Researcher: The target is a Streptomyces recombinase: MLQVNPKMLPRLAEVEKNLALRRERAEEKQWLGEIEGIDMTLTFVRTKQADSARPACSHPPGWPVGD

The starting minibinder is: SPAIEAEAEAIVEEIGPVEPQARENIKVLAELFLEELEEEEELIGPAAARAKKKIFVELLKHLFGPEGELPPGAVPPSLLKAARKVILG

The predicted pose of the binder on its target:
């Protein structure tokens, strides 16, 4: 899975914030279908955020990480 | 990439009039999805990639579309099932 462009990380944080606010609204209104759709999208966003935090080499080889 | 950015803008236009902040959020989501889809297209082919993109766009229409609100039960269960496979699979 490709790492996210570093310039995208602040934009992703805004997306996550917006989705969380929309989720709160959906919970107040009990819009269960919207909640499920938002949760799928949040999972996608959070997976991308986590991928960008991972080292380039995650295998346990004998090679040191450059920095 | 310019091609992905152009395609993401087209998705924003397809979804229709939304708040300015929602337009940016949709564009970000579309760019990320399209980057992953471009890589996947090499494995599944252009027709399958187009079908996955269509499902993704339909989900975004329900989440951010006109006024960005859904009445109870408006999101089709079949769309939720398909979107889970496309987005999380």
């Amino acid at each position: 899975m490709l790492q996210v462009n570093p310039k995208m990380l602040p934009r992703l944080a805004e997306v996550e914030k917006n989705l969380a606010l929309r989720r709160e609204r959906a919970e107040e209104k009990q819009w269960l279908g919207e909640i499920e759709g938002i949760d799928m999208t949040l999972t996608f966003v959070r997976t991308k955020q986590a991928d960008s935090a991972r080292p380039a080499c995650s295998h346990p080889p004998g090679w040191p990480v450059g920095d | 990439s310019p091609a992905i950015e152009a395609e993401a803008e087209a998705i924003v236009e397809e979804i229709g009039p939304v708040e300015p902040q929602a337009r940016e959020n949709i564009k970000v989501l579309a760019e990320l999805f399209l980057e992953e889809l471009e890589e996947e297209e090499e494995l599944i082919g252009p027709a399958a990639a187009r079908a996955k993109k269509k499902i993704f766009v339909e989900l975004l229409k329900h989440l951010f579309g006109p006024e960005g609100e859904l009445p109870p039960g408006a999101v089709p269960p079949s769309l939720l099932k398909a979107a889970r496979k496309v987005i999380l699979g």

Modeller: All structures and binding outcomes here are computed predictions, not laboratory measurements.

Researcher: The first design swaps binder glutamine 21 to arginine and histidine 62 to tyrosine. Gln21, in helix 2, grazes target Asn18; His62, in helix 3, has no steady contact. Is binding increased, decreased or unchanged?

Modeller: Essentially unchanged in the prediction, so the starting design stays. Arg21 also just grazes target Asn18, and Tyr62 finds no partner.

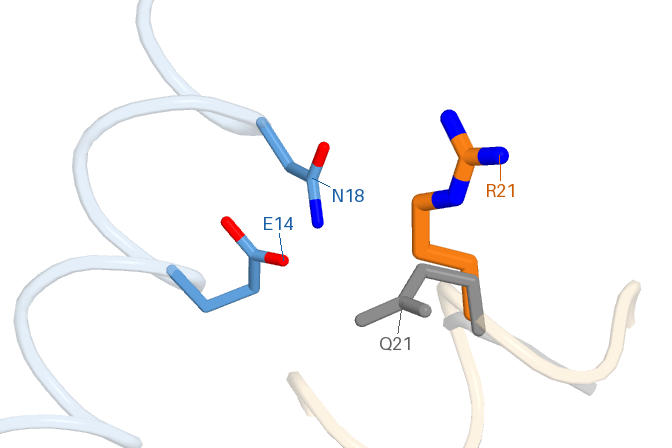
Glutamine 21 to arginine near target Glu14 and Asn18, with the old side chain gray, the new orange and target residues blue. Throughout, dashed lines are the polar contacts of just the one model drawn; the text counts only contacts that most of the models share.

Researcher: Would glutamate 39 to lysine, leucine 80 to phenylalanine and leucine 88 to isoleucine help or hurt? Glu39 skims target Leu2. In helix 4, Leu80 rests against target Gly33, Glu36 and Met40, and Leu88 against target Met40 and Thr43.

Modeller: They hurt predicted binding badly, leaving no reliable placement for the binder. Reshaping the leucines may spoil helix 4's fit.

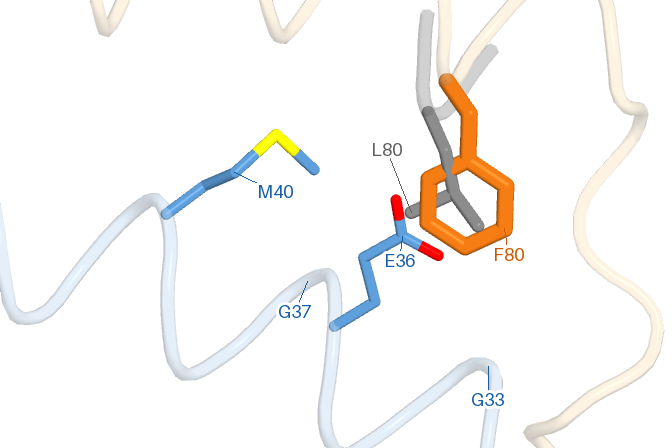
Leucine 80 to phenylalanine, with target Gly33, Glu36 and Met40.

Researcher: Where does glutamate 19 to aspartate, with glutamine 21 to arginine and histidine 62 to tyrosine, stand? Loop residue Glu19, like His62, lacks steady contacts; Gln21 grazes target Asn18.

Modeller: Predicted ahead, becoming the best design so far. The swapped residues gain no contacts, though binder Leu29 reaches target Phe44. Only Asp19 distinguishes this from the first design, so it helps in this combination, for unclear reasons.

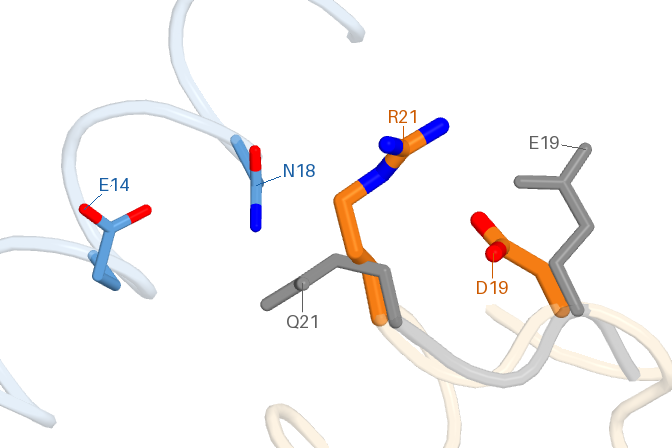
Glutamine 21 to arginine and glutamate 19 to aspartate, with target Glu14 and Asn18.

Researcher: How do you classify phenylalanine 64 to glutamine with arginine 84 to tyrosine? Phe64, in helix 3, lies against target Leu19 and Arg22. Arg84, in helix 4, forms a salt bridge with target Glu36 and touches Met40.

Modeller: Predicted binding is greatly decreased, with no dependable bound arrangement. Losing aromatic packing and a charge pair together probably costs too much.

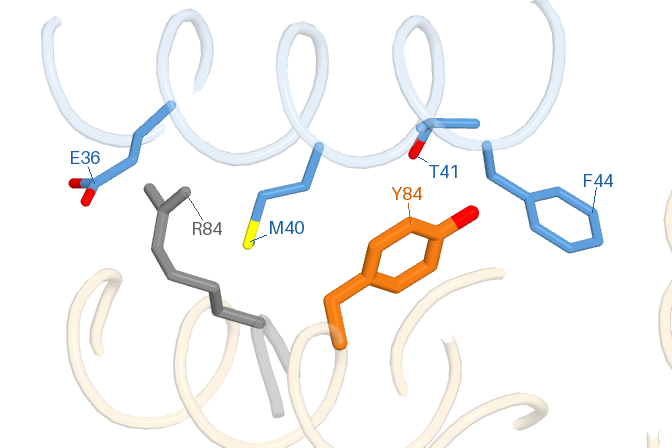
Arginine 84 to tyrosine, with target Glu36 and Met40.

Researcher: Do glutamate 36 to aspartate and isoleucine 87 to leucine help or hurt? Binder Glu36, in helix 2, pairs with target Lys48; Ile87, in helix 4, meets target Phe44.

Modeller: They help predicted binding, and both are kept. Asp36 retains the salt bridge, Leu87 covers target Met40 as well as Phe44, and binder Glu67 pairs with target Arg25. Leucine's different branching may suit this hydrophobic patch.

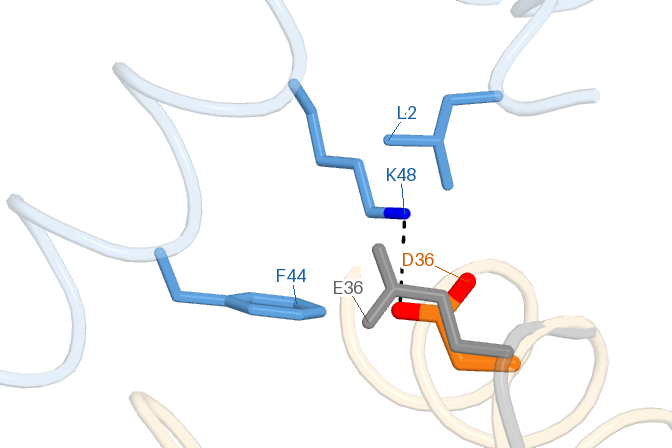
Glutamate 36 to aspartate, with target Phe44 and Lys48.

Researcher: Where do glutamate 24 to aspartate, proline 72 to alanine and leucine 88 to methionine leave us? Glu24 pairs with target Arg11, loop residue Pro72 touches target Trp31 and Glu34, and Leu88 meets target Met40, Thr43 and Phe44.

Modeller: Predicted behind the best design so far. Asp24 keeps its bridge to target Arg11, but binder Glu31 loses its own. Ala72 only skims target Trp31, and Met88 misses target Phe44, suggesting looser packing.

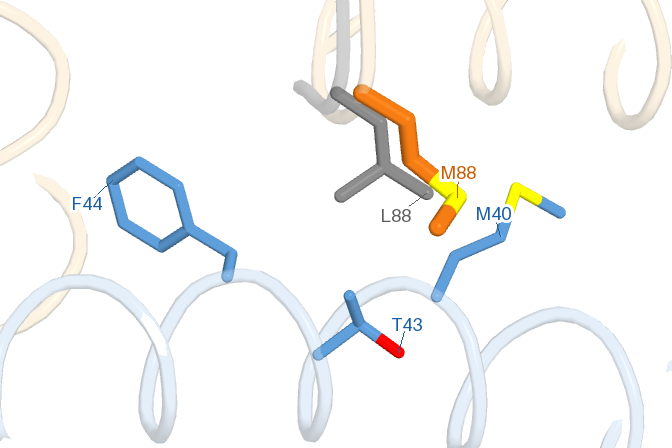
Leucine 88 to methionine, with target Met40, Thr43 and Phe44.

Researcher: Classify leucine 80 to arginine with arginine 84 to asparagine. Both original residues contact target Glu36 and Met40, and Leu80 also covers target Gly33.

Modeller: Modelled binding is sharply decreased. Arg80 takes over the bridge to target Glu36 but leaves Gly33 and Met40, while Asn84 hardly reaches target Met40. Relocating the charge apparently cannot replace the packing.

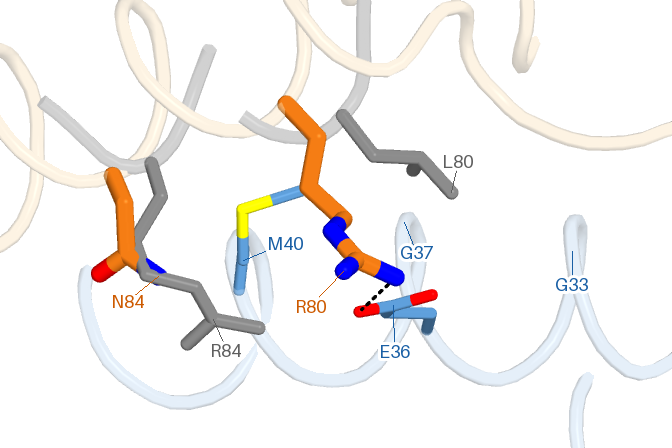
Leucine 80 to arginine and arginine 84 to asparagine, with target Glu36 and Met40.

Researcher: Would glutamate 69 to lysine and leucine 70 to histidine help or hurt? Neither loop residue currently has a steady target contact.

Modeller: They help in the prediction and are carried forward. Neither new residue engages the target, although binder Leu32 gains target Met8. The contacts offer no direct explanation.

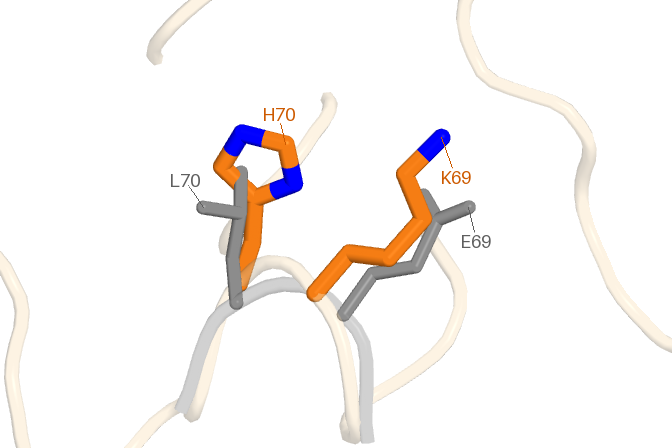
Glutamate 69 to lysine and leucine 70 to histidine, with no target residue close enough to draw.

Researcher: How does aspartate 36 to serine with leucine 80 to glutamate compare? Asp36 pairs with target Lys48; Leu80 covers target Gly33, Glu36 and Met40.

Modeller: Far behind in predicted binding. Ser36 offers target Lys48 a hydrogen bond instead of a salt bridge. Glu80 loses target Gly33 and Met40 and sits beside target Glu36, where like charges probably repel.

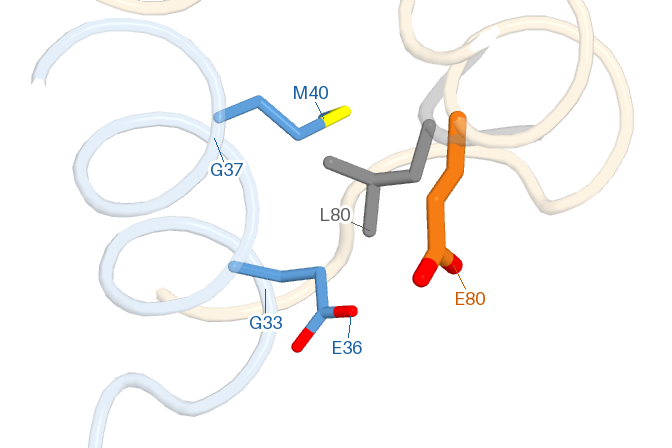
Leucine 80 to glutamate, with target Gly33, Glu36 and Met40.

Researcher: What is the effect of phenylalanine 33 to glutamate, leucine 63 to tyrosine and leucine 87 to methionine? Phe33 brushes target Phe44, and Leu87 covers target Met40 and Phe44. Leu63, in helix 3, nestles against target Glu34, Gly37 and Ile38, its backbone hydrogen-bonding to target Arg22.

Modeller: A large predicted decrease, with no trustworthy binding geometry. Charge near a hydrophobic patch or crowding by tyrosine could contribute.

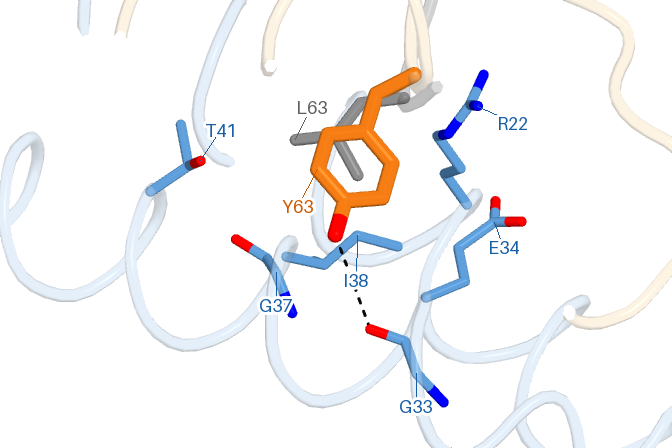
Leucine 63 to tyrosine, with target Glu34, Gly37 and Ile38.

Researcher: Do phenylalanine 33 to tyrosine, leucine 63 to methionine and leucine 80 to phenylalanine help or hurt? Phe33 brushes target Phe44, while the leucines lie along the target helix from Gly33 to Met40.

Modeller: They hurt modelled binding greatly. Tyr33 meets target Phe44 and Phe80 adds target Gly37, but Met63 loses target Glu34, and binder Asn25 loses its hydrogen bond to target Asn18. Extra bulk may displace the binder.

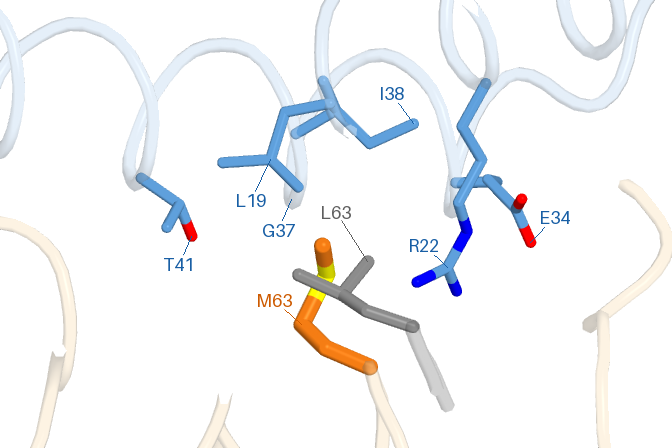
Leucine 63 to methionine, with target Glu34, Gly37 and Ile38.

Researcher: Where does a design with phenylalanine 33 to isoleucine, phenylalanine 64 to glutamate and proline 72 to leucine stand? Phe33 brushes target Phe44, Phe64 covers target Leu19 and Arg22, and Pro72 meets target Trp31 and Glu34.

Modeller: Predicted far behind. Ile33 contacts target Phe44 and Glu64 pairs with target Arg22, but the packing against target Leu19 and Trp31 disappears, probably outweighing those gains.

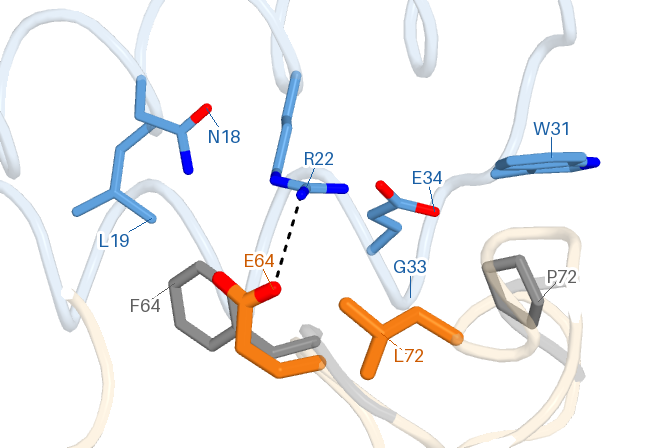
Phenylalanine 64 to glutamate and proline 72 to leucine, with target Leu19, Arg22 and Trp31.

Researcher: Classify alanine 22 to tryptophan with tyrosine 62 to lysine. Ala22, in helix 2, lightly touches target Arg22, and Tyr62 now skims target Glu34.

Modeller: Computed binding is much decreased. Trp22 reaches target Asn18, Leu19 and Arg22, while Lys62 has no steady partner. Binder Arg21 loses target Glu14 and Asn18, so the large ring may disrupt its neighbours.

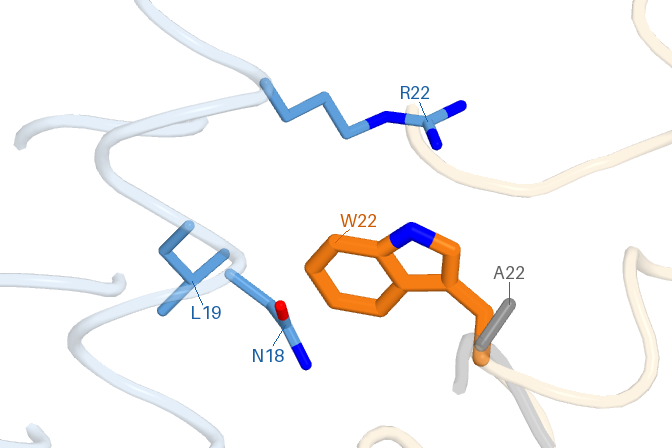
Alanine 22 to tryptophan, with target Asn18, Leu19 and Arg22.

Researcher: Would leucine 29 to isoleucine and phenylalanine 33 to leucine, both in helix 2, help or hurt? Leu29 spans target Val15, Thr41 and Phe44; Phe33 brushes the last.

Modeller: They are predicted to hurt severely. Ile29 keeps only target Val15, and Leu33 remains marginal. Although binder Phe56 picks up target Thr41 and Phe44, leucine's reach at position 29 seems hard to replace.

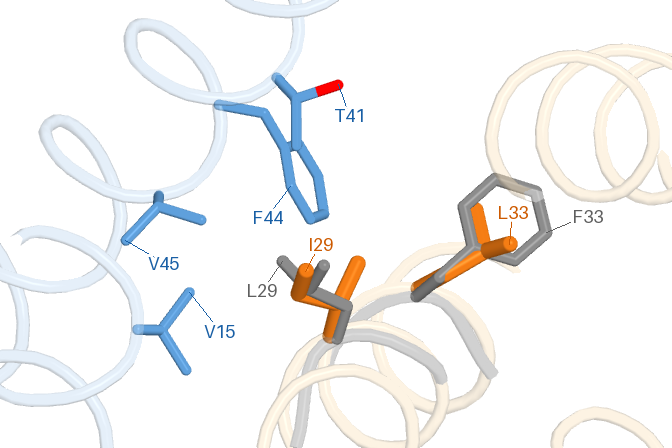
Leucine 29 to isoleucine and phenylalanine 33 to leucine, with target Val15, Thr41 and Phe44.

Researcher: Where do glutamate 67 to aspartate, glycine 73 to alanine and arginine 84 to asparagine place the design? In the loop, Glu67 pairs with target Arg25 and Gly73 skims target Trp31. Arg84 engages target Glu36 and Met40.

Modeller: Far behind, by prediction. Ala73 still skims target Trp31 and Asn84 retains target Met40, but the salt bridges vanish. Aspartate is probably too short, and asparagine lacks the charge.

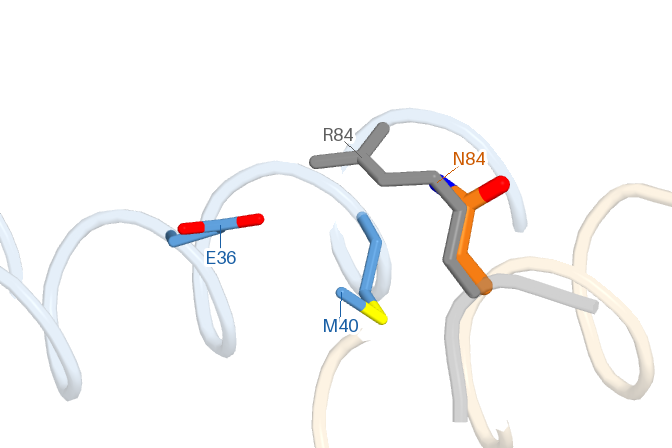
Arginine 84 to asparagine, with target Glu36 and Met40.

Researcher: Does binding change with lysine 27 to arginine and leucine 63 to isoleucine? Lys27, in helix 2, sits near the similarly charged target Arg11; Leu63 covers target Glu34, Gly37 and Ile38.

Modeller: Predicted binding is about unchanged, so neither swap is kept. Arg27 grazes target Arg11. Ile63 retains target Ile38 and the backbone hydrogen bond to target Arg22, which may suffice.

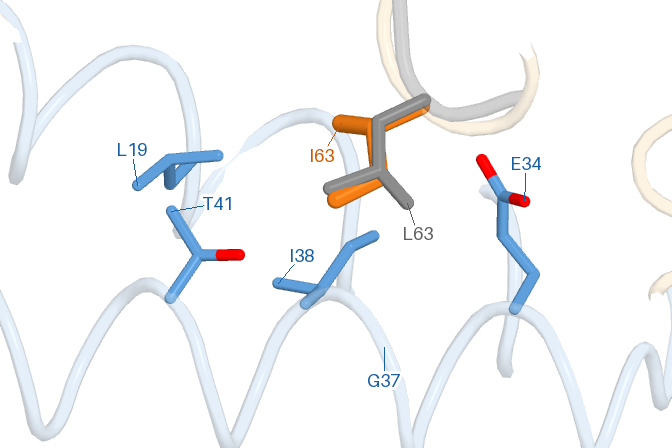
Leucine 63 to isoleucine, with target Glu34, Gly37 and Ile38.

Researcher: Do leucine 29 to phenylalanine and aspartate 36 to glycine help or hurt? Leu29 spans target Val15, Thr41 and Phe44; Asp36 pairs with target Lys48.

Modeller: They hurt heavily in the prediction. Phe29 trades target Val15 for Val45, apparently no longer bridging the target's helices. Gly36 loses the salt bridge and may loosen helix 2.

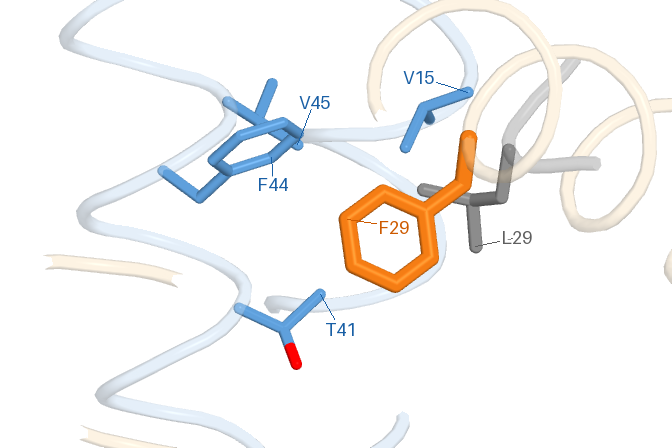
Leucine 29 to phenylalanine, with target Val15, Phe44 and Val45.

Researcher: How do asparagine 25 to tyrosine, leucine 29 to methionine and proline 72 to histidine compare? Asn25 touches target Val15 and hydrogen-bonds to Asn18. Leu29 spans target Val15, Thr41 and Phe44; Pro72 meets target Trp31 and Glu34.

Modeller: Predicted far behind. His72 adds a hydrogen bond to target Glu34, but Tyr25 loses that to target Asn18, and Met29 trades target Thr41 and Phe44 for Val45. The losses probably dominate.

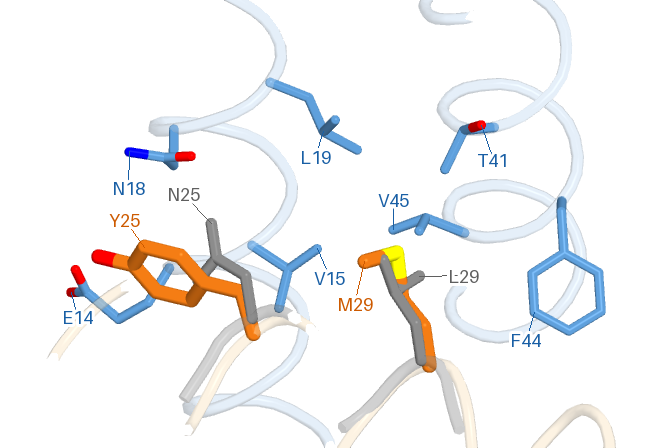
Leucine 29 to methionine and asparagine 25 to tyrosine, with target Val15, Asn18 and Phe44.

Researcher: Classify arginine 21 to glutamine, tyrosine 62 to histidine and leucine 87 to isoleucine. Arg21 now pairs with target Glu14 and touches Asn18, Tyr62 skims target Glu34, and Leu87 covers target Met40 and Phe44.

Modeller: Expected binding is greatly decreased. Gln21 loses the salt bridge and Ile87 loses target Met40, while His62 still skims target Glu34. Either loss could matter, but their effects cannot be separated.

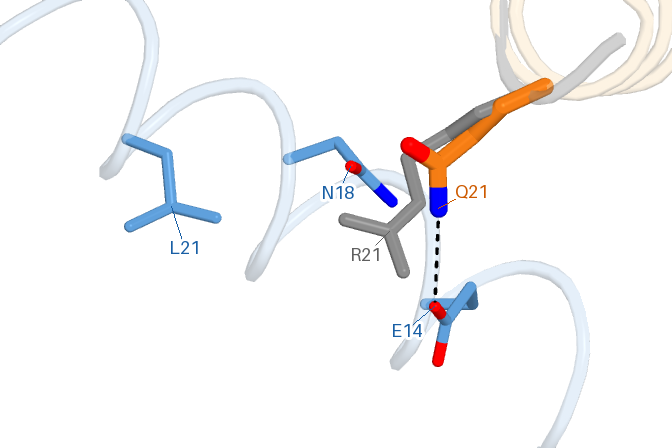
Arginine 21 to glutamine, with target Glu14 and Asn18.

Researcher: Which design is best overall?

Modeller: The one carrying Asp19, Arg21, Asp36, Tyr62, Lys69, His70 and Leu87. It has a confidently modelled interface and is predicted to bind far better than the start: SPAIEAEAEAIVEEIGPVDPRARENIKVLAELFLEDLEEEEELIGPAAARAKKKIFVELLKYLFGPEGKHPPGAVPPSLLKAARKVLLG

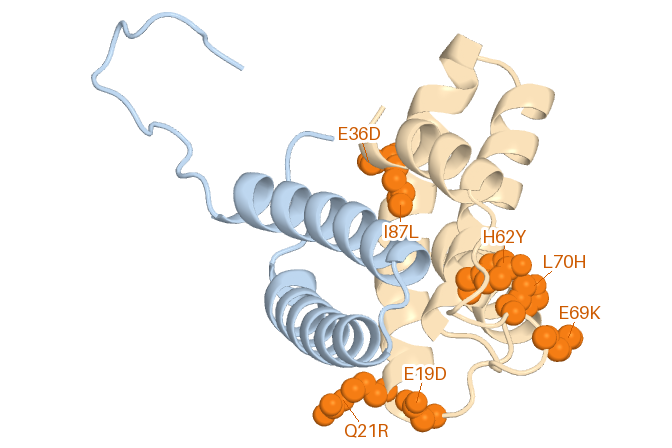
The final complex, with the target pale blue, the binder pale orange and changed side chains as orange spheres.

Researcher: What does this target want from a binder?

Modeller: The predictions favor closely fitted hydrophobic side chains. Binder Val28, Leu29 and Leu32 cover the patch around target Leu12, Val15 and Phe44. Binder Phe64 covers target Leu19, leucine or isoleucine at 63 meets target Ile38, and Pro72 meets target Trp31. Leucines at 80, 87 and 88 surround target Met40.

Around these, they favor complementary polar partners: binder Asp19 with target Arg22, Arg21 with target Glu14, Glu24 and Glu31 with target Arg11, Asn25 with target Asn18, Asp36 with target Lys48, Glu67 with target Arg25, and Arg84 with target Glu36.

They disfavor designs with charge at binder positions 64 or 80, large rings at 22 or 80, or replacements for Leu29 or Arg84. Those swaps come in combinations, so each individual warning is an inference.